# Recognizing a helix, loop and strand on riboflavin synthase

This site on riboflavin synthase posed a mixed chemical problem. A charged helix end ran through a short loop into a strand, so an antibody had to satisfy backbone polar groups while accommodating both charged and nonpolar side chains. All structures and binding outcomes described here were computed, and none came from an experiment.

Target sequence: MKRIGIADTTFARVDMARAAVSTIKKEASVQIVRYTVPGIKDLPVAAKRLLEEDDCDIVIALGMPGPADKDKMCAHEASSGLIMAQLMTNKHILEVFVHEDEAKDEKTLAWLAEKRTAEHALNALSLVFHPQTLTRLAGTGQRQGYEDAGPIEGGSAGYPGH

Starting antibody Fv: VH: EVQLVQSGAEVKKPGSSVKVSCKASGYTSPYFAIHWVRQAPGQGLEWIGEIQTVNGETNYNQKFKDRATLTVDKSTSTAYMELSSLRSEDTAVYYCARMVAFSANEDAEYIWGQGTLVTVSS VL: DIQMTQSPSSVSASVGDRVTITCKASQGIKNDLAWYQQKPGKSPKLLIYATGNRQSGVPSRFSDSGSGTDFTLTISSLQPEDFATYFCQQHRSDTITFGGGTKVEIK

Folding the sequences together gives this model.
């Protein structure tokens, strides 16, 4: 059985892990291992431990950085650490950061956090089970938490569907 | 409601093969795994292997990998377990099972088929 | 493969008794252990998974403990419907293994 790690934070104001778990349980037969840390800068170690010590095949790293410039700097540092953890383990970590200023109110922010998380959970399943699904979508402008941008016609296309 | 319905009981001779079917109602996602587990009379449970329905990837118990073959037919939502070179020791009830995500503070979904009795006798 | 050694193989007990069943893994599995109940002629029923995660509808008299290699299932006050065979299962590795089972019988 494949194992999916979920790393999340107590700093986040939405239970993004619940959205990931709900999506995965509906879609797949997997084991889920959850590791909750205080803040986004703790996520690189949490993800690395899930991959190495808990034998996860992939990790979804969830965060909700604050709106201030210092919070965006912390988010960049966390993202860099997550990229490093991927390279050190040769496994994917899907970063799902939703900044508090991405939405105009708390209801919209919660909806965005849940939607982006769910869509990235589906991407995690595609990476683990059927990466050809992602190849078929190459060049189509896929977005998570937003409307898809669509393909740009007339250029050199990626791998359009069969 | 998801259910797993297995094929009927079979009587086989030593050296032959058996193919047990497991039909799932309501495959709603490509990422299901079907597990196969057997139980000899008066004995414990023994895992045979699993198959991922989306890509056909299998994982076998080392004991069975030379004799067991797991397959899936997506068009009929049916998983199959074939066991070759049957011996009397292979007499058992064979179960298919669907196991879905484990997460703290949430239920795991374990759905078992009704079982298929395979009797190997001369 | 991770071997699961389960004991005792059987226990005779009366209604109201405390019953303890043990499983030992041949190597560390952290908390990745499940417990099943099986009644004659029925498929196994999951009670507890990932150590401490009791399924909805499973009575609170069923509890488990352990980490690493040593695990226990406890039935705090045995009821008439609890006479069954119990199995442990590790779900740590890609290969699943079960304990040999413990039959709980009426004394």
């Amino acid at each position: 059985m494949k194992r999916i790690g979920i790393a999340d934070t107590t700093f986040a104001r939405v239970d993004m892990a619940r959205a990931a778990v709900s999506t995965i349980k509906k879609e797949a037969s997997v084991q889920i291992v959850r590791y909750t840390v205080p803040g986004i800068k703790d996520l690189p170690v949490a993800a690395k431990r899930l991959l190495e010590e808990d034998d996860c095949d992939i990790v979804i790293a969830l965060g909700m950085p604050g709106p201030a410039d210092k919070d965006k700097m912390c988010a960049h540092e966390a993202s860099s650490g997550l990229i490093m953890a991927q390279l050190m383990t040769n496994k994917h970590i899907l970063e799902v950061f939703v900044h508090e200023d991405e939405a105009k109110d708390e209801k919209t922010l919660a909806w965005l956090a849940e939607k982006r998380t769910a869509e990235h959970a589906l991407n995690a399943l595609s990476l683990v089970f059927h990466p050809q699904t992602l190849t078929r979508l190459a060049g189509t402008g896929q977005r998570q938490g937003y409307e898809d941008a669509g393909p740009i016609e007339g250029g050199s296309a990626g791998y359009p569907g069969h | 409601e998801v259910q797993l319905v297995q094929s009927g009981a079979e009587v086989k001779k030593p050296g032959s093969s058996v193919k047990v079917s497991c039909k799932a109602s309501g495959y709603t996602s490509p990422y299901f795994a079907i597990h196969w587990v057997r139980q000899a009379p008066g004995q414990g449970l023994e895992w045979i292997g699993e198959i991922q329905t989306v890509n056909g990837e299998t994982n076998y118990n080392q004991k069975f990998k030379d004799r067991a073959t797991l397959t899936v037919d997506k068009s009929t939502s049916t998983a199959y377990m074939e066991l070759s070179s049957l011996r009397s020791e292979d007499t058992a009830v064979y179960y298919c099972a669907r196991m879905v995500a484990f997460s703290a503070n949430e239920d795991a979904e374990y759905i078992w088929g009704q079982g298929t009795l395979v009797t190997v006798s001369s | 493969d991770i071997q699961m050694t389960q004991s005792p193989s059987s226990v005779s007990a009366s209604v109201g008794d405390r019953v303890t069943i043990t499983c030992k893994a041949s190597q560390g599995i952290k908390n990745d252990l499940a417990w099943y109940q099986q009644k004659p002629g029925k498929s196994p029923k999951l009670l507890i998974y990932a150590t401490g995660n009791r399924q909805s509808g499973v009575p609170s008299r069923f509890s488990d403990s352990g980490s690493g290699t040593d695990f226990t299932l406890t039935i705090s006050s045995l009821q008439p419907e609890d006479f069954a065979t119990y199995f442990c299962q590790q779900h740590r590795s890609d290969t699943i293994t079960f304990g040999g089972g413990t039959k709980v019988e009426i004394k």

The prefixes H: and L: mark the antibody's heavy and light chains, each numbered sequentially, and unprefixed residues belong to the target.

In the starting model, CDR-H3 paired its backbone with Val30 and Ile32. CDR-H1 lay against Glu27 to Ser29, CDR-H2 covered Phe129 and His130, and the light chain formed salt bridges with Arg3, Asp54 and Asp55.

## The central loop and its flanks

Trial 1 combined H:V100N in CDR-H3 with L:H91L in CDR-L3, giving a predicted binder far weaker than the starting design. H:Val100 had rested against Lys25, while L:His91 had hydrogen-bonded to Arg3 and Gln31. The variant could not be placed reliably on the target, so no new contacts explained the loss, and neither substitution could be blamed alone.

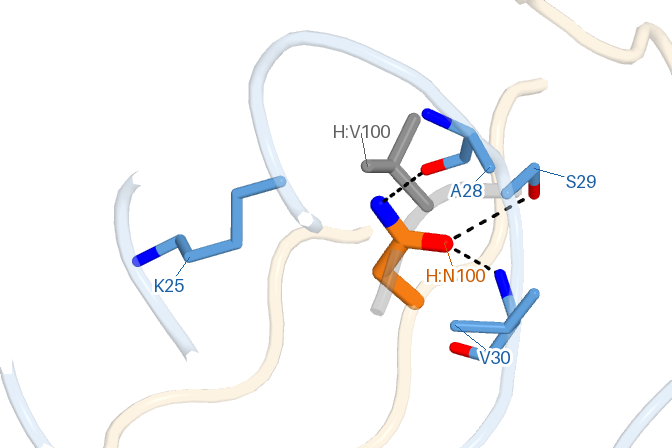
H:V100N is shown near Lys25 and Ala28 to Val30, with the old side chain gray, the new one orange and target residues blue. Dashes in these pictures mark polar contacts in a single prediction; the description keeps to bonds found in a majority of the models.

In trial 2, the variant with H:N55F and L:R92H was judged likely to bind about as well as the start, which was retained. H:Phe55 exchanged a hydrogen bond to the Phe129 backbone for packing against His130. L:His92 lost the arginine's salt bridges to Asp54 and Asp55, but also its like-charge approach to Arg3. Gains and losses may have cancelled, although a shifted pose complicated that reading.

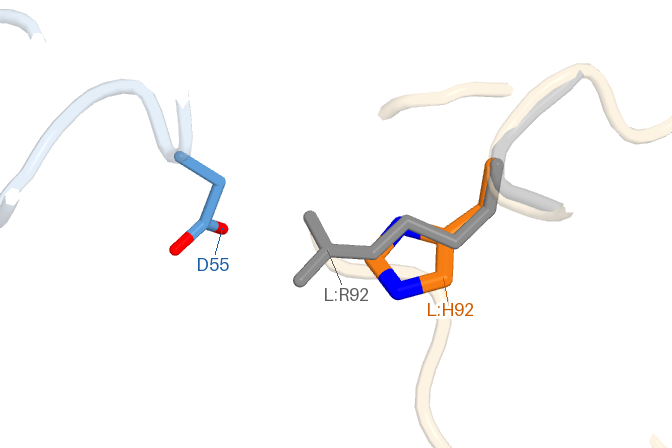
L:R92H is shown near Asp55, with the old binder laid onto the new pose.

Trial 3 paired H:S29G with H:F102Y and showed better predicted binding. Glycine gave up the serine's hydrogen bonds to Glu27, while nearby H:Tyr27 and H:Pro30 settled against Lys26 and Glu27. H:Phe102 had touched Met1 and Gln31 and paired with the target backbone, whereas H:Tyr102 lay against Lys25 and Ile32. The loops may have found a better fit, but the credit could not be divided. Both substitutions were carried forward.

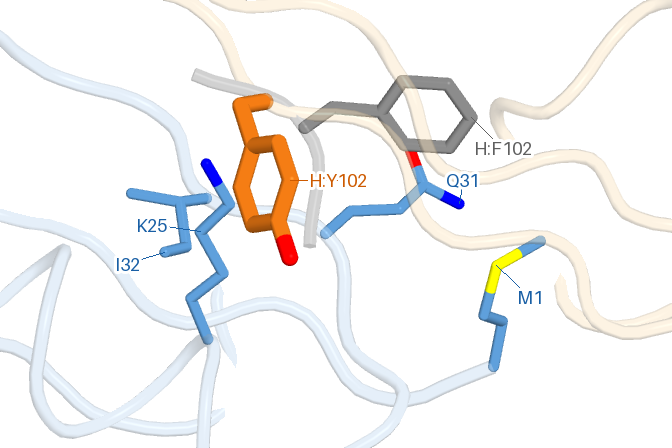
H:F102Y is shown with Met1, Lys25, Gln31 and Ile32.

## The rim at Phe129 and Arg34

Trial 4 introduced H:V54R and H:N55L in CDR-H2, which the model suggested would leave binding essentially untouched. H:Arg54 lost the valine's contact with His130 and found no stable partner. H:Leu55 replaced the hydrogen bond to the Phe129 backbone with packing against Phe129 and His130, plausibly a compensation, since leucine suits ring surfaces. The pair was not kept.

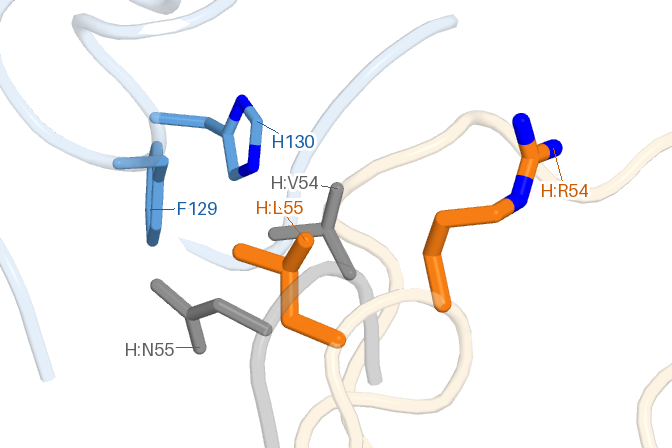
H:V54R and H:N55L are shown beside Phe129 and His130.

In trial 5, the computed effect of H:N105D in CDR-H3 was neutral. The asparagine had no lasting target contact, and the aspartate formed a salt bridge with Arg34. Such ion pairs often repay little more than the cost of displacing water, which may have applied here. The trial 3 design stayed in place.

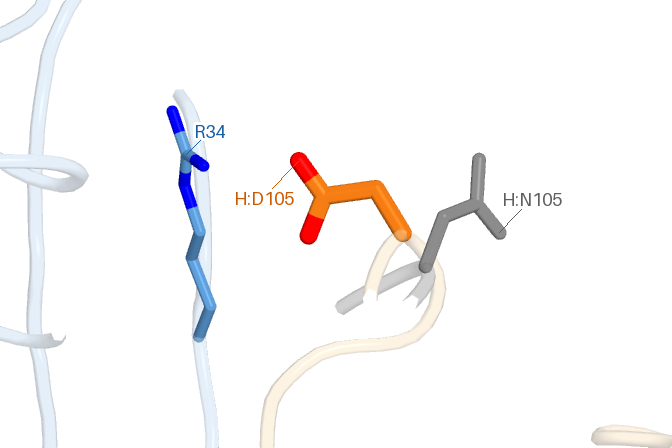
H:N105D is shown with Arg34.

## The helix end at Lys26 and Glu27

Trial 6 made H:G29Y in CDR-H1, and the variant was predicted to be a far weaker binder than the best design so far. Glycine had only grazed Lys26 and Glu27, and with tyrosine no dependable binding arrangement emerged. Since serine and glycine had both been accommodated, the ring may have been too bulky for this turn of the loop.

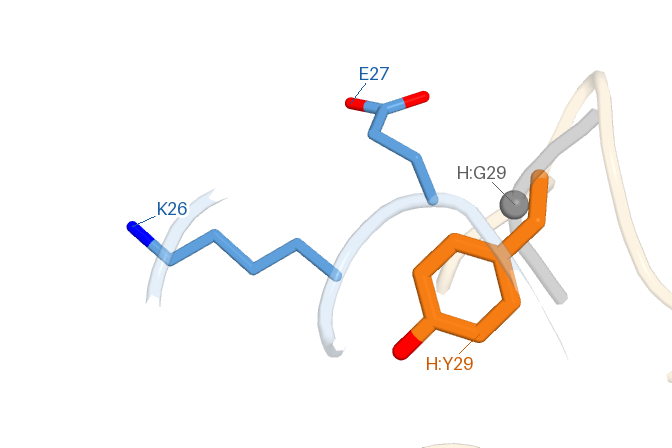
H:G29Y is shown beside Lys26 and Glu27.

The trial 7 variant, H:P30H with H:E50V, was expected to bind about as well as the best design so far. Unlike proline, H:His30 had a backbone NH, and it replaced packing against Glu27 with backbone hydrogen bonding. In CDR-H2, H:Val50 lost the glutamate's hydrogen bond to the Met1 backbone, while L:Asp94 gained one. These apparently even exchanges were not adopted.

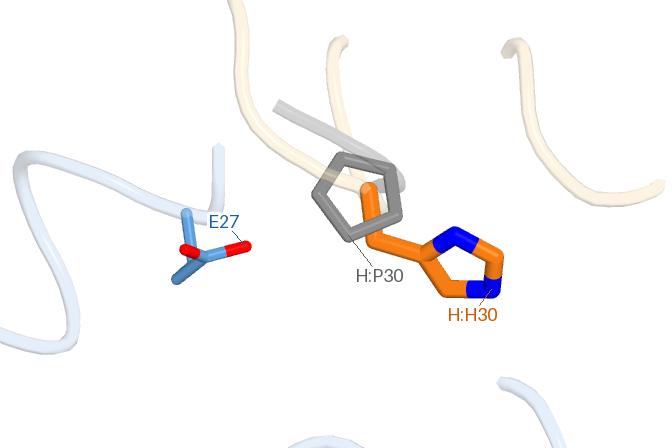
H:P30H is shown with Glu27.

In trial 8, H:Y27V showed unchanged binding in the model. The tyrosine had leaned on Lys26 and bonded to its backbone, whereas valine made no persistent contact. H:Thr28 and H:Gly29 bonded to that backbone instead, suggesting that neighbors could stand in for the tyrosine. Valine was not kept.

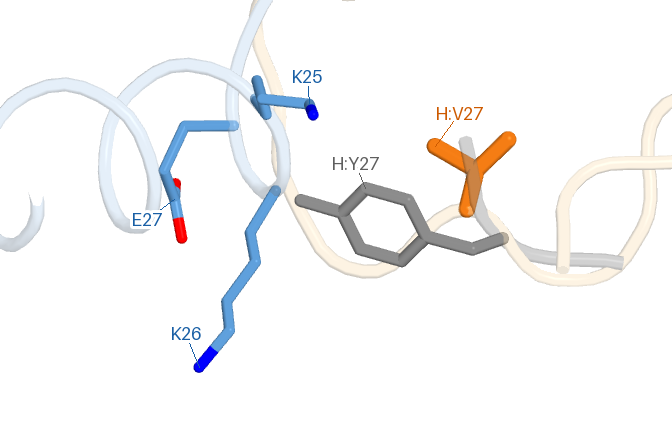
H:Y27V is shown with Lys25, Lys26 and Glu27.

## The backbone from Glu27 to Ile32

Trial 9 made H:V100S, which was predicted to improve binding. Serine preserved the valine's contact with Ser29 and added a hydrogen bond to the Val30 backbone, while H:Ala101 came against Gln31. A small hydroxyl probably suited this polar stretch better than a branched hydrocarbon did. The substitution joined the best design so far.

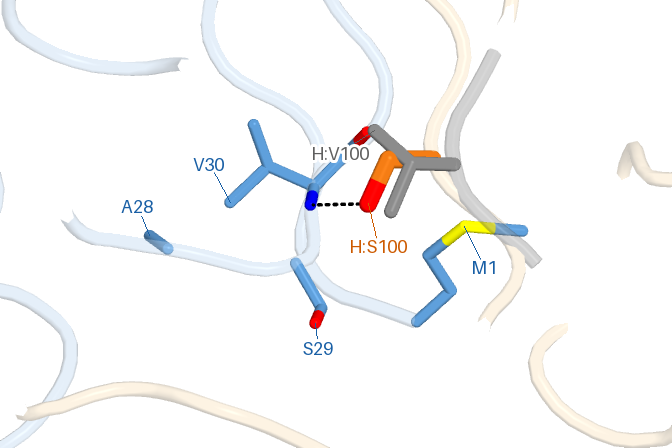
H:V100S is shown with Met1, Ala28, Ser29 and Val30.

In trial 10, the joint effect of H:P30L and H:M99V was computed to be unfavorable. H:Leu30 traded packing for a backbone hydrogen bond to Glu27. Where methionine had only brushed Met1 and Val30, H:Val99 packed against Met1 and bonded through its backbone to Ser29. However, H:Ser100 lost its bond to Val30, and H:Arg98 lost those to the Lys25 and Ala28 backbones. These losses may have outweighed the gains, and the pair was dropped.

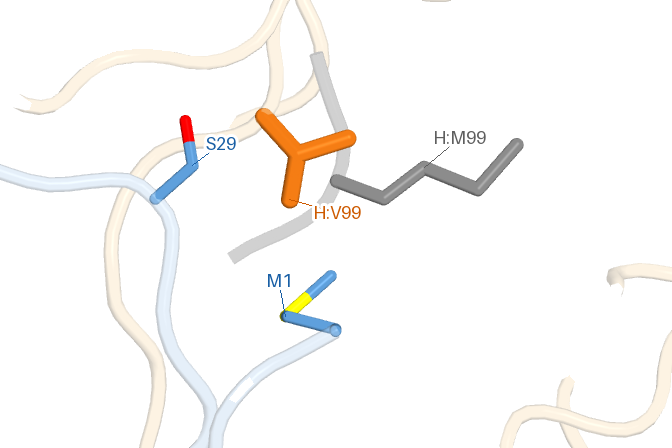
H:M99V is shown with Met1 and Ser29.

Trial 11 made H:P30K, modelled as an equally effective binder and not retained. Like histidine before it, lysine replaced the proline's packing with backbone hydrogen bonds to Glu27. No salt bridge appeared despite the opposite charges, so the new side chain seemed to add little.

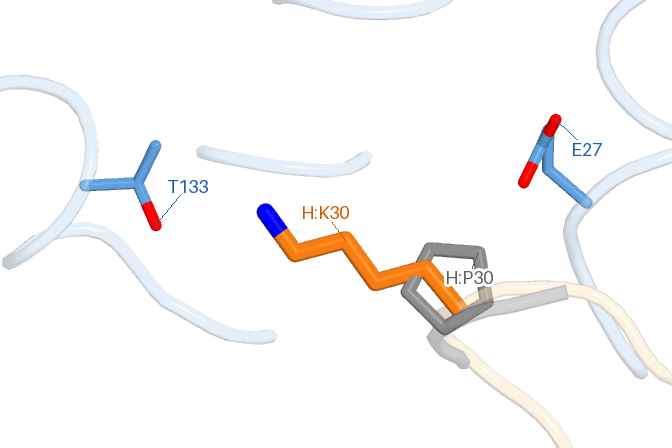
H:P30K is shown with Glu27 and Thr133.

In trial 12, the H:S100R variant was predicted to bind far less avidly than the best design so far. Arginine lost the serine's hydrogen bond to Val30 and merely skimmed Lys25 and the adjoining loop. H:Arg98 also lost its bonds to the target backbone, and H:Ala101 left Gln31. The long cation probably could not fit where serine had sat.

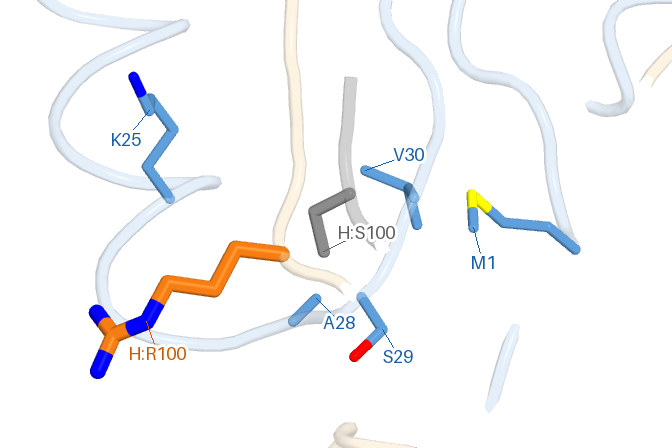
H:S100R is shown with Met1, Lys25 and Ala28 to Val30.

Trial 13 made H:S100D, which the model indicated would leave binding much as it was. Aspartate stayed against Ser29 and hydrogen-bonded to it in place of Val30. H:Arg98 again lost its bonds, but H:Tyr102 gained one to the Ala28 backbone and H:His35 reached Met1. Another short, hydrogen-bonding side chain thus seemed acceptable, though serine was retained.

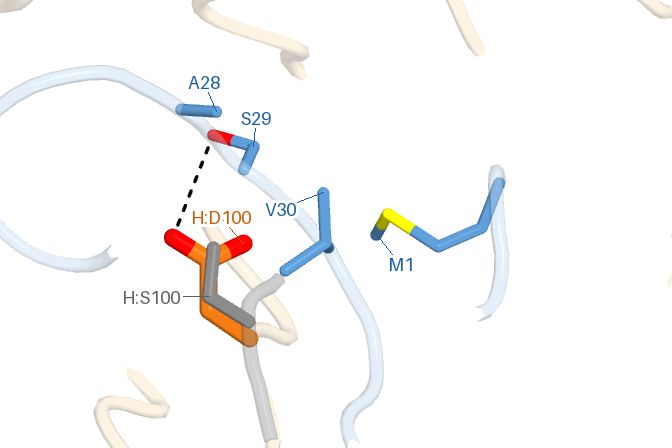
H:S100D is shown with Met1, Ala28, Ser29 and Val30.

Trial 14 combined H:S100V with H:A101N, and the predicted effect was unfavorable. H:Asn101 kept the alanine's backbone pairing with Val30 and Ile32 and its contact with Gln31. Valine still touched Ser29 but lacked the hydroxyl for bonding to Val30. That reversal of trial 9 could account for the decline, leaving the asparagine's own effect uncertain. Neither was kept.

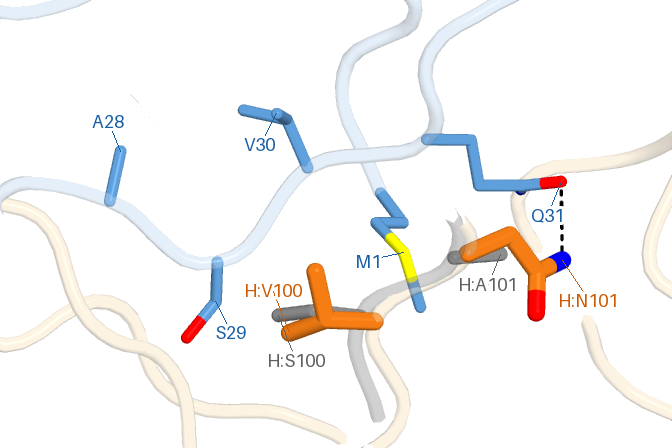
H:S100V and H:A101N are shown with Met1 and Ala28 to Gln31.

Trial 15 paired H:M99P with L:H91L and showed better computed binding, so both were kept. H:Pro99 replaced the methionine's glancing contacts with packing against Met1 and a backbone hydrogen bond to Ser29. L:Leu91 lost the histidine's bond to Arg3 and its packing against Gln31, but bonded to Gln31 through its backbone. H:Tyr31 gained a bond to Ser126 and H:Phe32 met Lys26 and Glu27, while H:Arg98 released the target backbone.

H:Val99 had made the same contacts in trial 10, so those contacts alone did not explain the gain. Proline may have stiffened the loop usefully, but neither substitution was tested alone. The presence of L:H91L here also cast suspicion on H:V100N in trial 1, although the surrounding sequence differed.

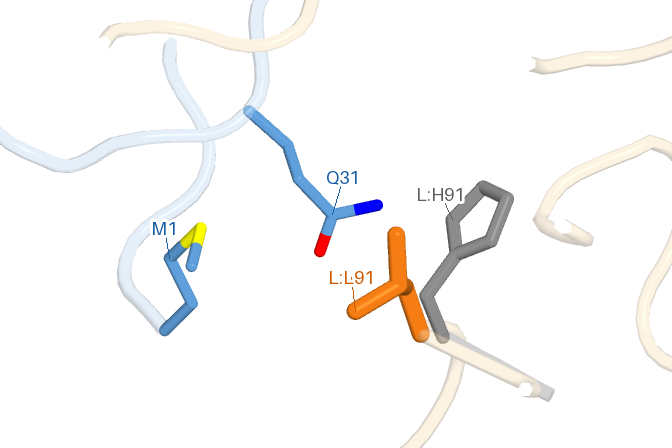
L:H91L is shown with Met1 and Gln31.

## The interface as a whole

The best design overall came from trial 15. It carried H:S29G, H:M99P, H:V100S, H:F102Y and L:H91L and was predicted to bind far better than the start, with moderate confidence in the modelled interface.

Final sequence: VH: EVQLVQSGAEVKKPGSSVKVSCKASGYTGPYFAIHWVRQAPGQGLEWIGEIQTVNGETNYNQKFKDRATLTVDKSTSTAYMELSSLRSEDTAVYYCARPSAYSANEDAEYIWGQGTLVTVSS VL: DIQMTQSPSSVSASVGDRVTITCKASQGIKNDLAWYQQKPGKSPKLLIYATGNRQSGVPSRFSDSGSGTDFTLTISSLQPEDFATYFCQQLRSDTITFGGGTKVEIK

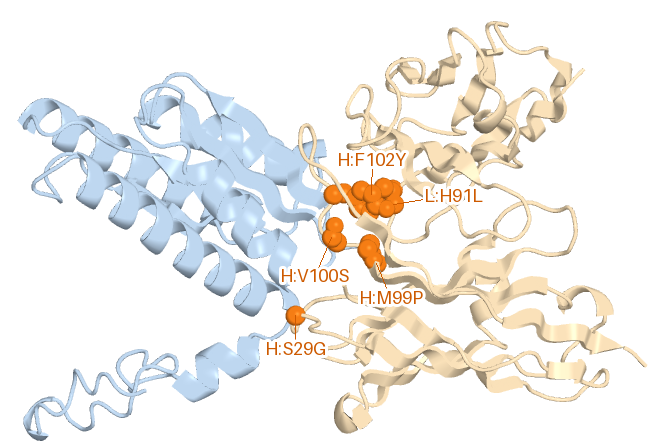
The final complex is shown with the target pale blue, the binder pale orange and side chains that differ from the start as orange spheres.

The predictions favored a binder that recognized the target's backbone from Glu27 to Ile32. In the final model, H:Tyr31 and H:Tyr102 paired with that backbone, while H:Ala33 and H:Pro99 bonded to Ser29. Aromatic side chains at H:31, H:32 and H:102 supplied packing, CDR-H2 covered Phe129 and His130, and L:Lys30, L:Asp32 and L:Arg92 complemented the charges of Asp54, Arg3 and Asp55.

The clearest preferences were for a small residue at H:29 and for serine or aspartate at H:100, although the serine's bond to Val30 was not evident in the final model. Glycine at H:29 was favored together with tyrosine at H:102, and proline at H:99 together with leucine at L:91. Added charges and exchanged contacts at the rim brought no predicted gain. The choices to avoid were bulky side chains at H:29 or H:100 and, less certainly, asparagine at H:100.